Designing a minibinder against a Mesorhizobium multidrug transporter

The target is a multidrug transporter from Mesorhizobium, or possibly one domain of it: MRFAAVLNREGGTLRTTDLDALAERMRGMLEARGHRLEIDIVGGGEISAALAEVAGRRGVDVVLAGGGDGTISTAAAALVGSGKALAVLPAGTMNLFARGLGIPTALDAALASFAGADVATVDVATANGRIFVHQFSIGMHARMVRLRESMEFGSRLGKMRASVQAAWRTINSPRAMQVAMTIGEAEITARTTGIGITNNLFGEGHLPYADNPAGGVLGIYVMAARERSEFARLLFDVARGRWRDSAHVEVHQSNRVVLNIRSGISRLGAVMDGELVPLERRTTIESLPGALKVLVPSGAAWAKAA

The starting minibinder has 67 residues: DDDDSADVAERDDSYVLTLRRNGKTRTATVPKGASFQERAGKLAAAVKDDPDAAPMAIALLYELAQF

This is the structural model for those sequences.
């Protein structure tokens, strides 16, 4: 296969990696298996343009994107409808998409996995036509992200401190919204502090990613108003890895949901794949099953059931 | 409340979270490299005597998932 790689030099572990040495290792591993490789190393401000260029490049079978979840989300959006497959080289902190695909999160192990990898199809979702691969959220999550982004930090510890402060401030000043939801054919109105819409249901006992990235559904998580004793039970349930059975978060699934903000709409926006985006009063969210080709390691558990 | 604050201090093998709310101060010590469930357990233990703090511990757990 012919690979075109785009590496974000500012992305996580790549920031401290000898990228010329990495490029030589990548070429060696892929060419030993009869593949071809072209590599573009770019800054964070160039990522979108570089990914769009390789998505349109003739004769490319696989686009290899190296970076964190934001870089991977951008790559996925550029490749939907292109006929090209995405190979994820995880170089961020959480690497949620790579984890959901069964890709090793250690850099060299991830590279080695592509030499014998298979092409599979996975789902994406849209919010008013814009592609996301992980989550669209409103309310409390958007407030936390905006507060964190307003804080200055220059280190991993500083970023952690800002995140802890943002979470602490947000939960101490909750803001409710009145939202009408159309889920499939059902209509539900809720007063809620937060809604998350996920690309497939998230698994339990680990970081928030789907165990089946080809499940063909949206996860719909509504933060329900509960008594204080119920929040204590939820924390206990989370601590033992059993949060899905909790009565504290209403969970629905569907291939389509429409959100109508009746009151409480906020200038804070929404969060889509970790980035703040404008929030419209009406948002239509749809699953696009099988819309993205991906390179997955041989023997990935979720891919075998096909 | 004006006294509501949170901070993180780094130690050799752990992070120490200091959580202040309504004149009460709690600490949670989270080992570096701790699993999601281990972090949840440490946060739950830190607030077990204050059920009003449980929603905040949940928010912190998910925010810490980035690290």
């Amino acid at each position: 296969m012919r690979f075109a790689a785009v590496l974000n030099r500012e992305g996580g572990t790549l920031r401290t990696t000898d990228l010329d040495a990495l490029a030589e290792r990548m070429r060696g591993m892929l060419e030993a298996r009869g593949h071809r490789l072209e590599i573009d190393i770019v800054g964070g401000g160039e990522i979108s343009a570089a990914l769009a260029e390789v998505a349109g490049r003739r004769g490319v079978d696989v686009v290899l994107a190296g970076g964190g979840d934001g870089t991977i989300s951008t790559a996925a959006a550029a490749l939907v409808g292109s006929g090209k497959a995405l190979a994820v080289l995880p170089a961020g902190t959480m690497n949620l998409f790579a984890r959901g695909l069964g890709i090793p999160t250690a850099l060299d192990a991830a590279l080695a996995s592509f030499a014998g990898a298979d092409v599979a199809t996975v789902d994406v979702a849209t919010a008013n036509g814009r592609i996301f691969v992980h989550q669209f959220s409103i309310g409390m999550h958007a407030r936390m992200v905006r507060l964190r982004e307003s804080m200055e930090f220059g280190s991993r510890l500083g970023k952690m401190r800002a995140s802890v402060q943002a979470a602490w401030r947000t939960i101490n000043s909750p803001r409710a919204m009145q939202v009408a939801m159309t889920i499939g054919e059902a209509e539900i109105t809720a007063r809620t502090t937060g809604i998350g819409i996920t690309n497939n249901l998230f698994g339990e006992g680990h970081l928030p990613y789907a165990d089946n990235p080809a499940g063909g559904v949206l996860g719909i998580y509504v933060m329900a108003a509960r008594e204080r004793s119920e929040f204590a039970r939820l924390l206990f349930d989370v601590a033992r890895g059993r949060w899905r059975d909790s009565a504290h978060v209403e969970v629905h699934q569907s291939n389509r949901v429409v959100l109508n903000i009746r009151s409480g709409i906020s200038r804070l926006g929404a969060v889509m794949d970790g980035e703040l985006v404008p929030l419209e009063r009406r948002t239509t969210i749809e699953s696009l099953p099988g819309a993205l080709k991906v390179l997955v390691p041989s023997g990935a558990a979720w891919a075998k059931a096909a | 409340d004006d006294d509501d604050s949170a901070d993180v201090a780094e130690r050799d093998d752990s992070y120490v979270l200091t959580l202040r709310r309504n004149g009460k101060t709690r600490t949670a010590t989270v080992p570096k490299g701790a699993s999601f469930q281990e972090r949840a357990g440490k946060l739950a233990a830190a607030v077990k005597d204050d059920p009003d703090a449980a929603p905040m511990a949940i928010a912190l757990l998910y925010e810490l998932a980035q690290f």

The site is mostly helical. One stretch of the target offers Leu157, Met160, Val164 and Trp168 beside the charged Arg156 and Arg161, while another offers Phe231, Leu235 and Val238. The binder meets them with two strands, two helices and adjoining loops. Every residue numbered above 67 belongs to the target. All structures and binding outcomes here are computed predictions, and none is a laboratory measurement. Each design is made from, and compared with, the best so far, called the incumbent.

Is binding gained or reduced with tyrosine in place of Leu17 and isoleucine in place of Leu64?

Prediction: Neither; it is about unchanged, and the starting design stays. On the second strand, tyrosine rests against target Val164 just as leucine does. On the second helix, Ile64 gives up target Met160 and only grazes Val164. Neither leucine appears essential.

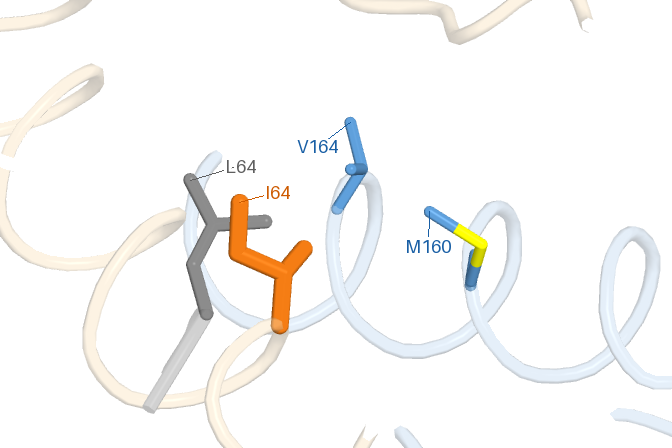
Isoleucine in place of Leu64, with the old side chain gray, the new one orange, and target Met160 and Val164 blue. Here and below, any dashes link polar atoms that lie close in one sampled model; the text follows the consensus of the predictions, so the two can differ.

Can you say whether the binder attaches better with tyrosine in place of Arg21 and methionine in place of Phe67?

Prediction: No, it attaches less well. In the incumbent, Arg21 on the second strand lies against target Trp168 and hydrogen-bonds to Asn172, while the terminal Phe67 touches Arg156, Lys159, Met160 and Ser163. The new design cannot be placed reliably, so we cannot see what replaces those contacts.

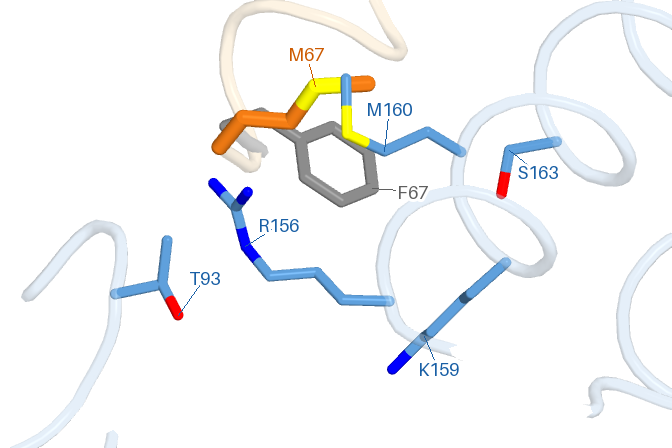
Methionine in place of Phe67, with target Thr93, Arg156, Lys159, Met160 and Ser163.

Tighter or looser binding with threonine in place of Ala40 and valine in place of Leu61?

Prediction: Neither, really, so the incumbent stays. Both original residues, one on each helix, touch target Val238, and Ala40 also meets Ala239. Thr40 merely brushes Ala239 and Arg240, and the shorter Val61 makes no lasting contact. The contacts do not explain why this thinning costs so little.

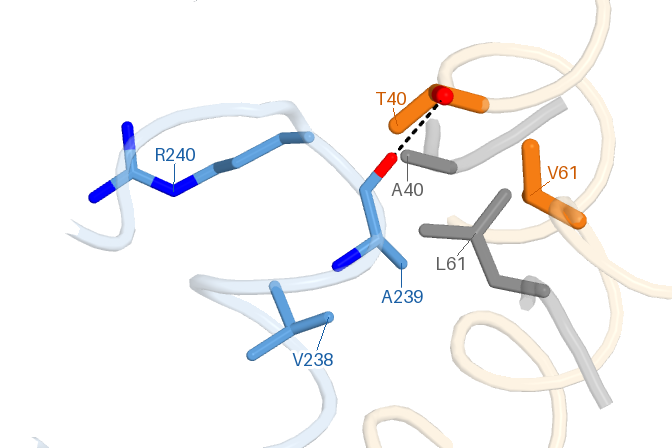
Threonine in place of Ala40 and valine in place of Leu61, with target Val238, Ala239 and Arg240.

Is complex formation favoured or disfavoured by glycine in place of Glu63 and glutamate in place of Phe67?

Prediction: Strongly favoured, and this design becomes the incumbent. Glu63, on the second helix, gives up a salt bridge with target Arg148, leaving a glycine that skims Met160, Ser163 and Val164. Glu67 keeps only Met160 of the ring's partners and adds a backbone hydrogen bond to Thr93. Elsewhere, binder Glu10 gains a salt bridge with target Arg156, and binder Asp52 a backbone hydrogen bond to Arg228. Removing bulk may let the binder settle differently, but neither substitution can take the credit alone.

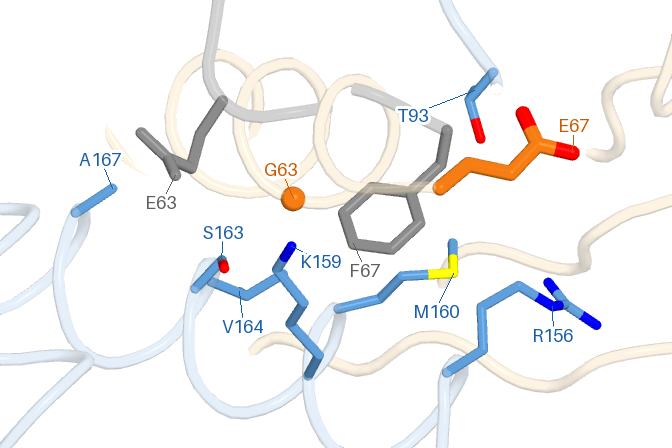
Glutamate in place of Phe67 and glycine in place of Glu63, with target Thr93, Arg156, Met160, Ser163 and Val164 among the residues drawn.

With isoleucine in place of Gln37, arginine in place of Tyr62 and leucine in place of Glu67, how well does this binder bind?

Prediction: Probably far less well than before. In the incumbent, Gln37 on the first helix touches target Gly205, Tyr62 on the second lies against Met144, Ser163 and Ala167, and Glu67 meets Thr93 and Met160. No dependable arrangement emerges afterwards. A charge may suit the ring's largely nonpolar patch poorly, though any of the three substitutions could contribute.

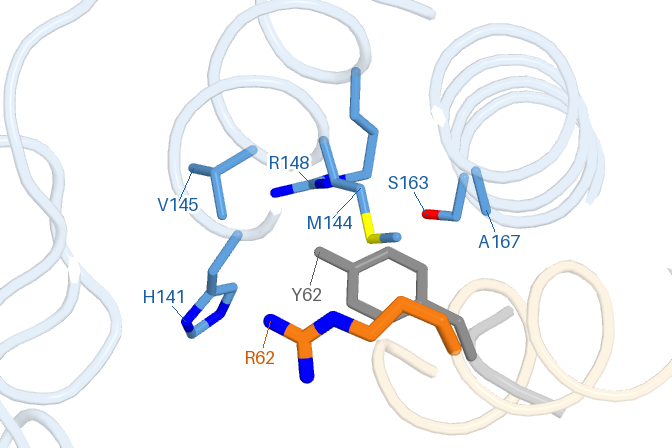
Arginine in place of Tyr62, with target His141, Met144, Val145, Arg148, Ser163 and Ala167.

Is binding gained or reduced with isoleucine in place of Val8 and phenylalanine in place of Glu67?

Prediction: Reduced. On the first strand, Ile8 keeps valine's contacts and adds target Val164. Phe67 spreads over Thr93, Arg156, Lys159 and Met160 but lacks the backbone hydrogen bond to Thr93, and binder Asp52 loses its own to Arg228. More packing is evidently no guarantee; perhaps an acidic end better suits this basic corner of the target.

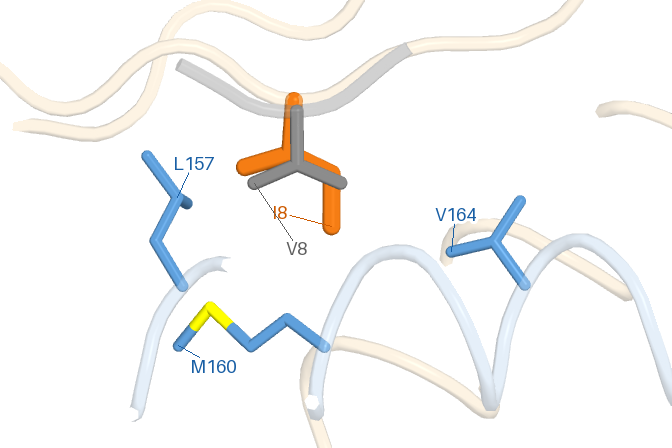
Isoleucine in place of Val8, with target Leu157, Met160 and Val164.

Would you say the binder attaches better with methionine in place of Arg21 and glutamine in place of Tyr62?

Prediction: No, it attaches far less well. Arg21 sits near the like charge of target Arg228 in the incumbent, so removing it might seem helpful. Yet glutamine cannot offer Met144, Ser163 and Ala167 a broad aromatic face, and the modelled complex becomes uncertain. Both designs that replace Tyr62 suffer heavily, which suggests the ring matters, although neither isolates it.

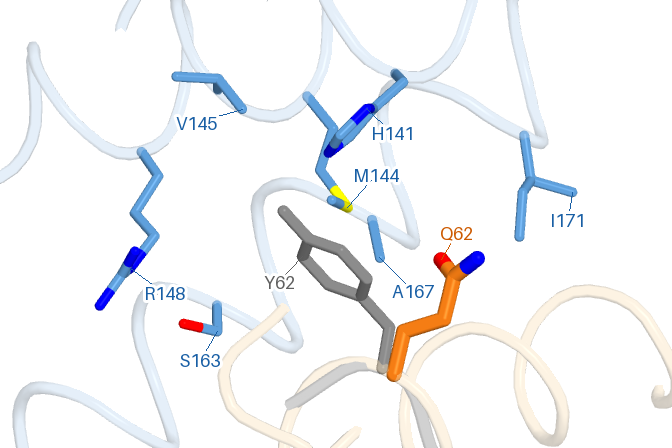
Glutamine in place of Tyr62, with target His141, Met144, Val145, Arg148, Ser163, Ala167 and Ile171.

Tighter or looser binding with phenylalanine in place of Tyr15 and glutamine in place of Leu43?

Prediction: Much looser. On the second strand, Phe15 still touches target Met160 but has no hydroxyl, and the hydrogen bond to Arg156 disappears. Position 43, on the first helix, hardly reaches target Leu235 either way. The lost bond may matter, or polar glutamine may unsettle the binder's own packing.

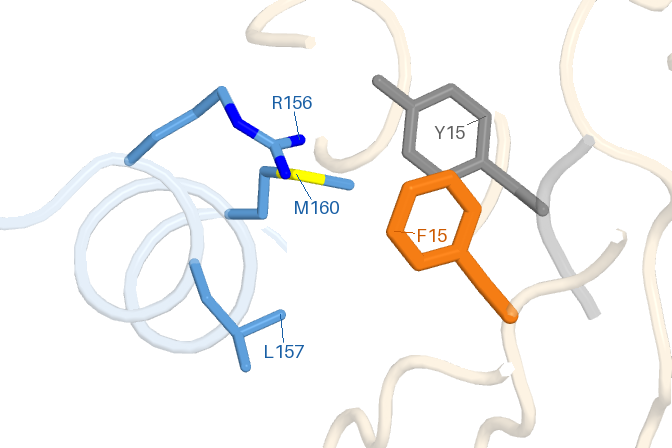
Phenylalanine in place of Tyr15, with target Arg156, Leu157 and Met160.

Is complex formation favoured or disfavoured by leucine in place of Val47 and serine in place of Ala59?

Prediction: Strongly disfavoured. Val47, on the first helix, just brushes target Leu235, while Ala59, on the second, nestles against Ala167 and Trp168. The new design has no trustworthy placement. A hydroxyl may be unwelcome in that nonpolar spot, or the larger leucine may crowd the fold.

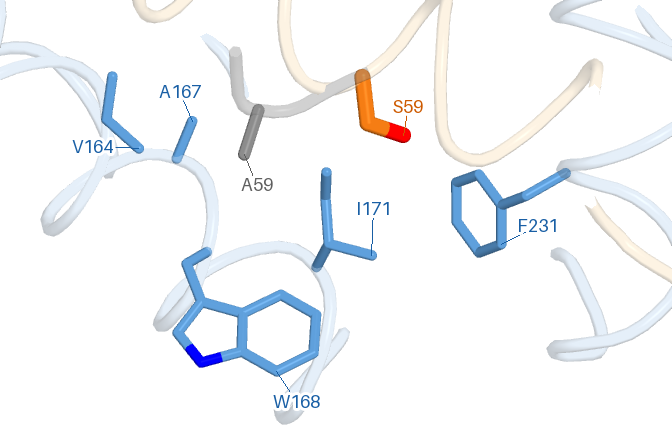
Serine in place of Ala59, laid onto the incumbent's pose, with target Val164, Ala167, Trp168, Ile171 and Phe231.

With proline in place of Ala6 and isoleucine in place of Val8, how well does this binder bind?

Prediction: Probably better than before, and both substitutions are carried forward. In the opening loop, Pro6 keeps the backbone hydrogen bond to target Gln165 and adds packing against Val164 and Trp168. Ile8 keeps Met160, leaves Leu157, and now leans on Arg161 without the backbone hydrogen bond. Since Ile8 also appears in an earlier losing design, proline's rigid, nonpolar ring is a tempting explanation, but it is never tried alone.

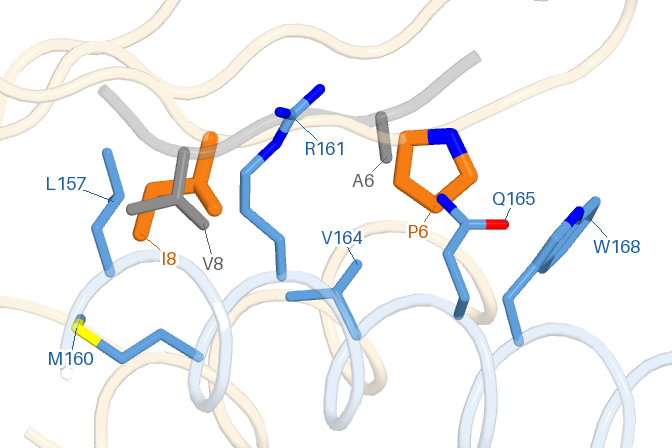
Isoleucine in place of Val8 and proline in place of Ala6, with target Leu157, Met160, Arg161, Val164, Gln165 and Trp168.

Is binding gained or reduced with proline in place of Asp3, glutamine in place of Met56 and methionine in place of Ala65?

Prediction: Gained, giving a new incumbent. Loop position 3 has no stable contact before or after, and position 56 on the second helix stays against target Trp168. Further along that helix, Ala65 scarcely reaches Thr93 and Met94, whereas Met65 settles against Met94, Leu207 and Pro208. A long, flexible side chain plausibly suits this hydrophobic patch. However, binder Asp2 and Ser5 also gain hydrogen bonds, to Trp168 and Gln165 respectively, so the credit may be shared.

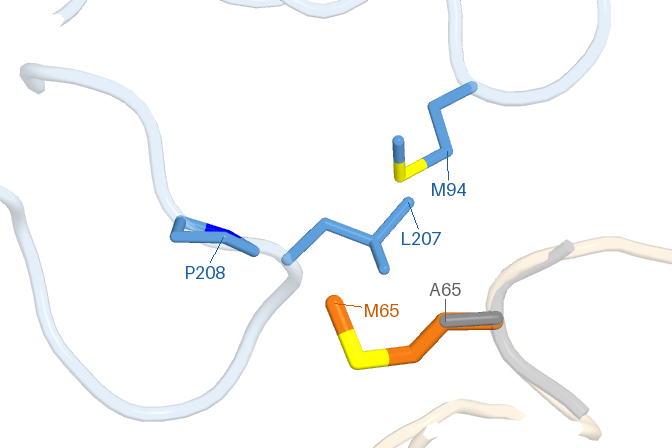
Methionine in place of Ala65, with target Met94, Leu207 and Pro208.

Can you say whether the binder attaches better with leucine in place of Ile8, lysine in place of Gln37 and leucine in place of Ala57?

Prediction: No, it attaches far less well. Leu8 keeps target Met160 but loses Arg161. Lys37 forfeits glutamine's hydrogen bonds to the backbone of Val238 and Ala239. On the second helix, Leu57 meets target Leu235 more fully, yet binder Ala44 and Ala54 lose Leu235 and Phe231 respectively, as though the added bulk props the surfaces apart.

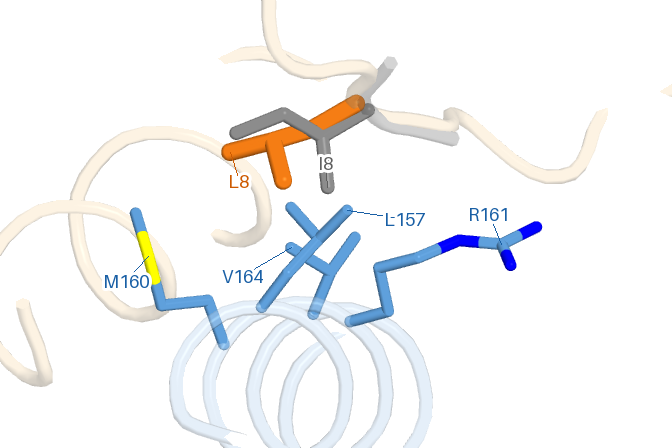
Leucine in place of Ile8, with target Leu157, Met160, Arg161 and Val164.

Tighter or looser binding with aspartate in place of Glu10 and threonine in place of Leu61?

Prediction: Looser. On the first strand, Asp10 retains the charge and still touches target Leu157, but the salt bridge to Arg156 is gone, presumably for lack of reach. Binder Tyr15 loses its bond to that arginine too. Position 61 trades a faint contact with Val238 for one with Leu235, and threonine may also weaken the helix.

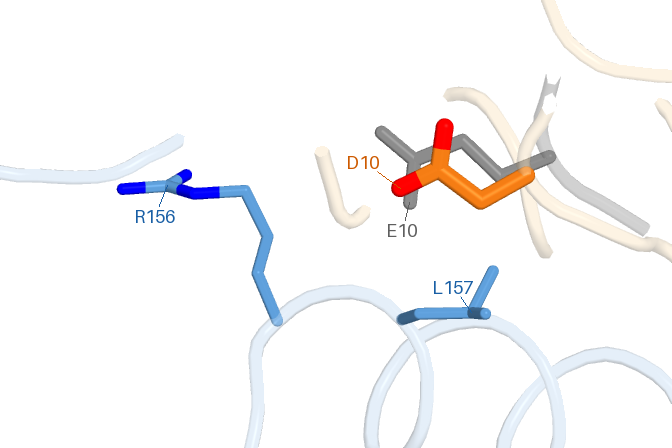
Aspartate in place of Glu10, with target Arg156 and Leu157.

Is complex formation favoured or disfavoured by leucine in place of Phe36 and glutamine in place of Pro55?

Prediction: Disfavoured. On the first helix, Leu36 keeps target Val238 but loses His206, and neighbouring Gln37 loses its hydrogen bonds to the target backbone. On the second, Gln55 keeps proline's contacts with Ile171, Arg228 and Phe231 and adds a hydrogen bond to Arg228, apparently too little to compensate.

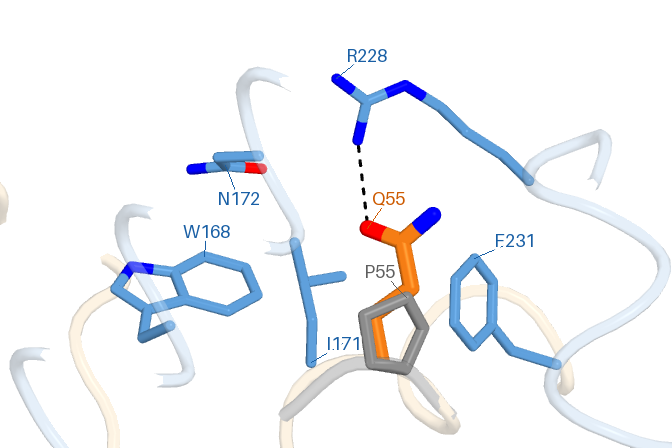
Glutamine in place of Pro55, with target Trp168, Ile171, Asn172, Arg228 and Phe231.

The best design overall, predicted to bind far better than the start, carries Pro3, Pro6, Ile8, Gln56, Gly63, Met65 and Glu67: DDPDSPDIAERDDSYVLTLRRNGKTRTATVPKGASFQERAGKLAAAVKDDPDAAPQAIALLYGLMQE

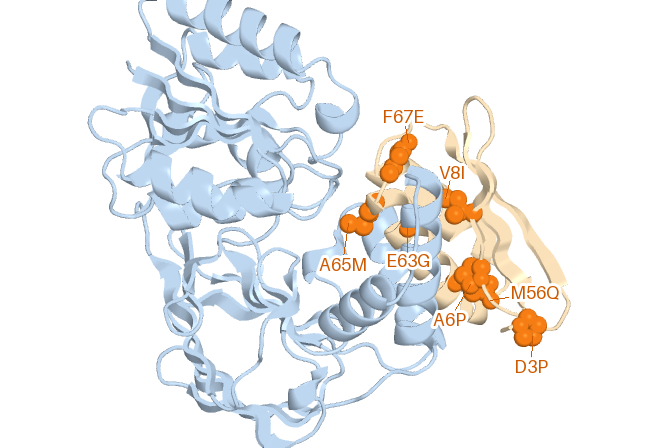
The whole final complex, with the target pale blue, the binder pale orange and the substituted side chains as orange spheres.

What, then, does this target want? The predictions favour a broad nonpolar contact: binder Pro6 and Ile8 along target Met160, Val164 and Trp168; Pro55 and Ile58 against Ile171 and Phe231; aromatic Phe36 and Tyr62 against His206 and Met144 respectively; and a long Met65 reaching Met94, Leu207 and Pro208. Around it they favour polar groups with enough reach, namely Glu10 and Tyr15 for target Arg156, and Gln37 for the backbone of Val238 and Ala239.

They also favour small residues at binder positions 57 and 59, and Gly63 together with Glu67. Because substitutions always come in groups here, the cautions are inferences: avoid trading the ring at 62 for a polar or charged chain, adding polarity at 43 or 59, or trimming the side chains that hold target Arg156.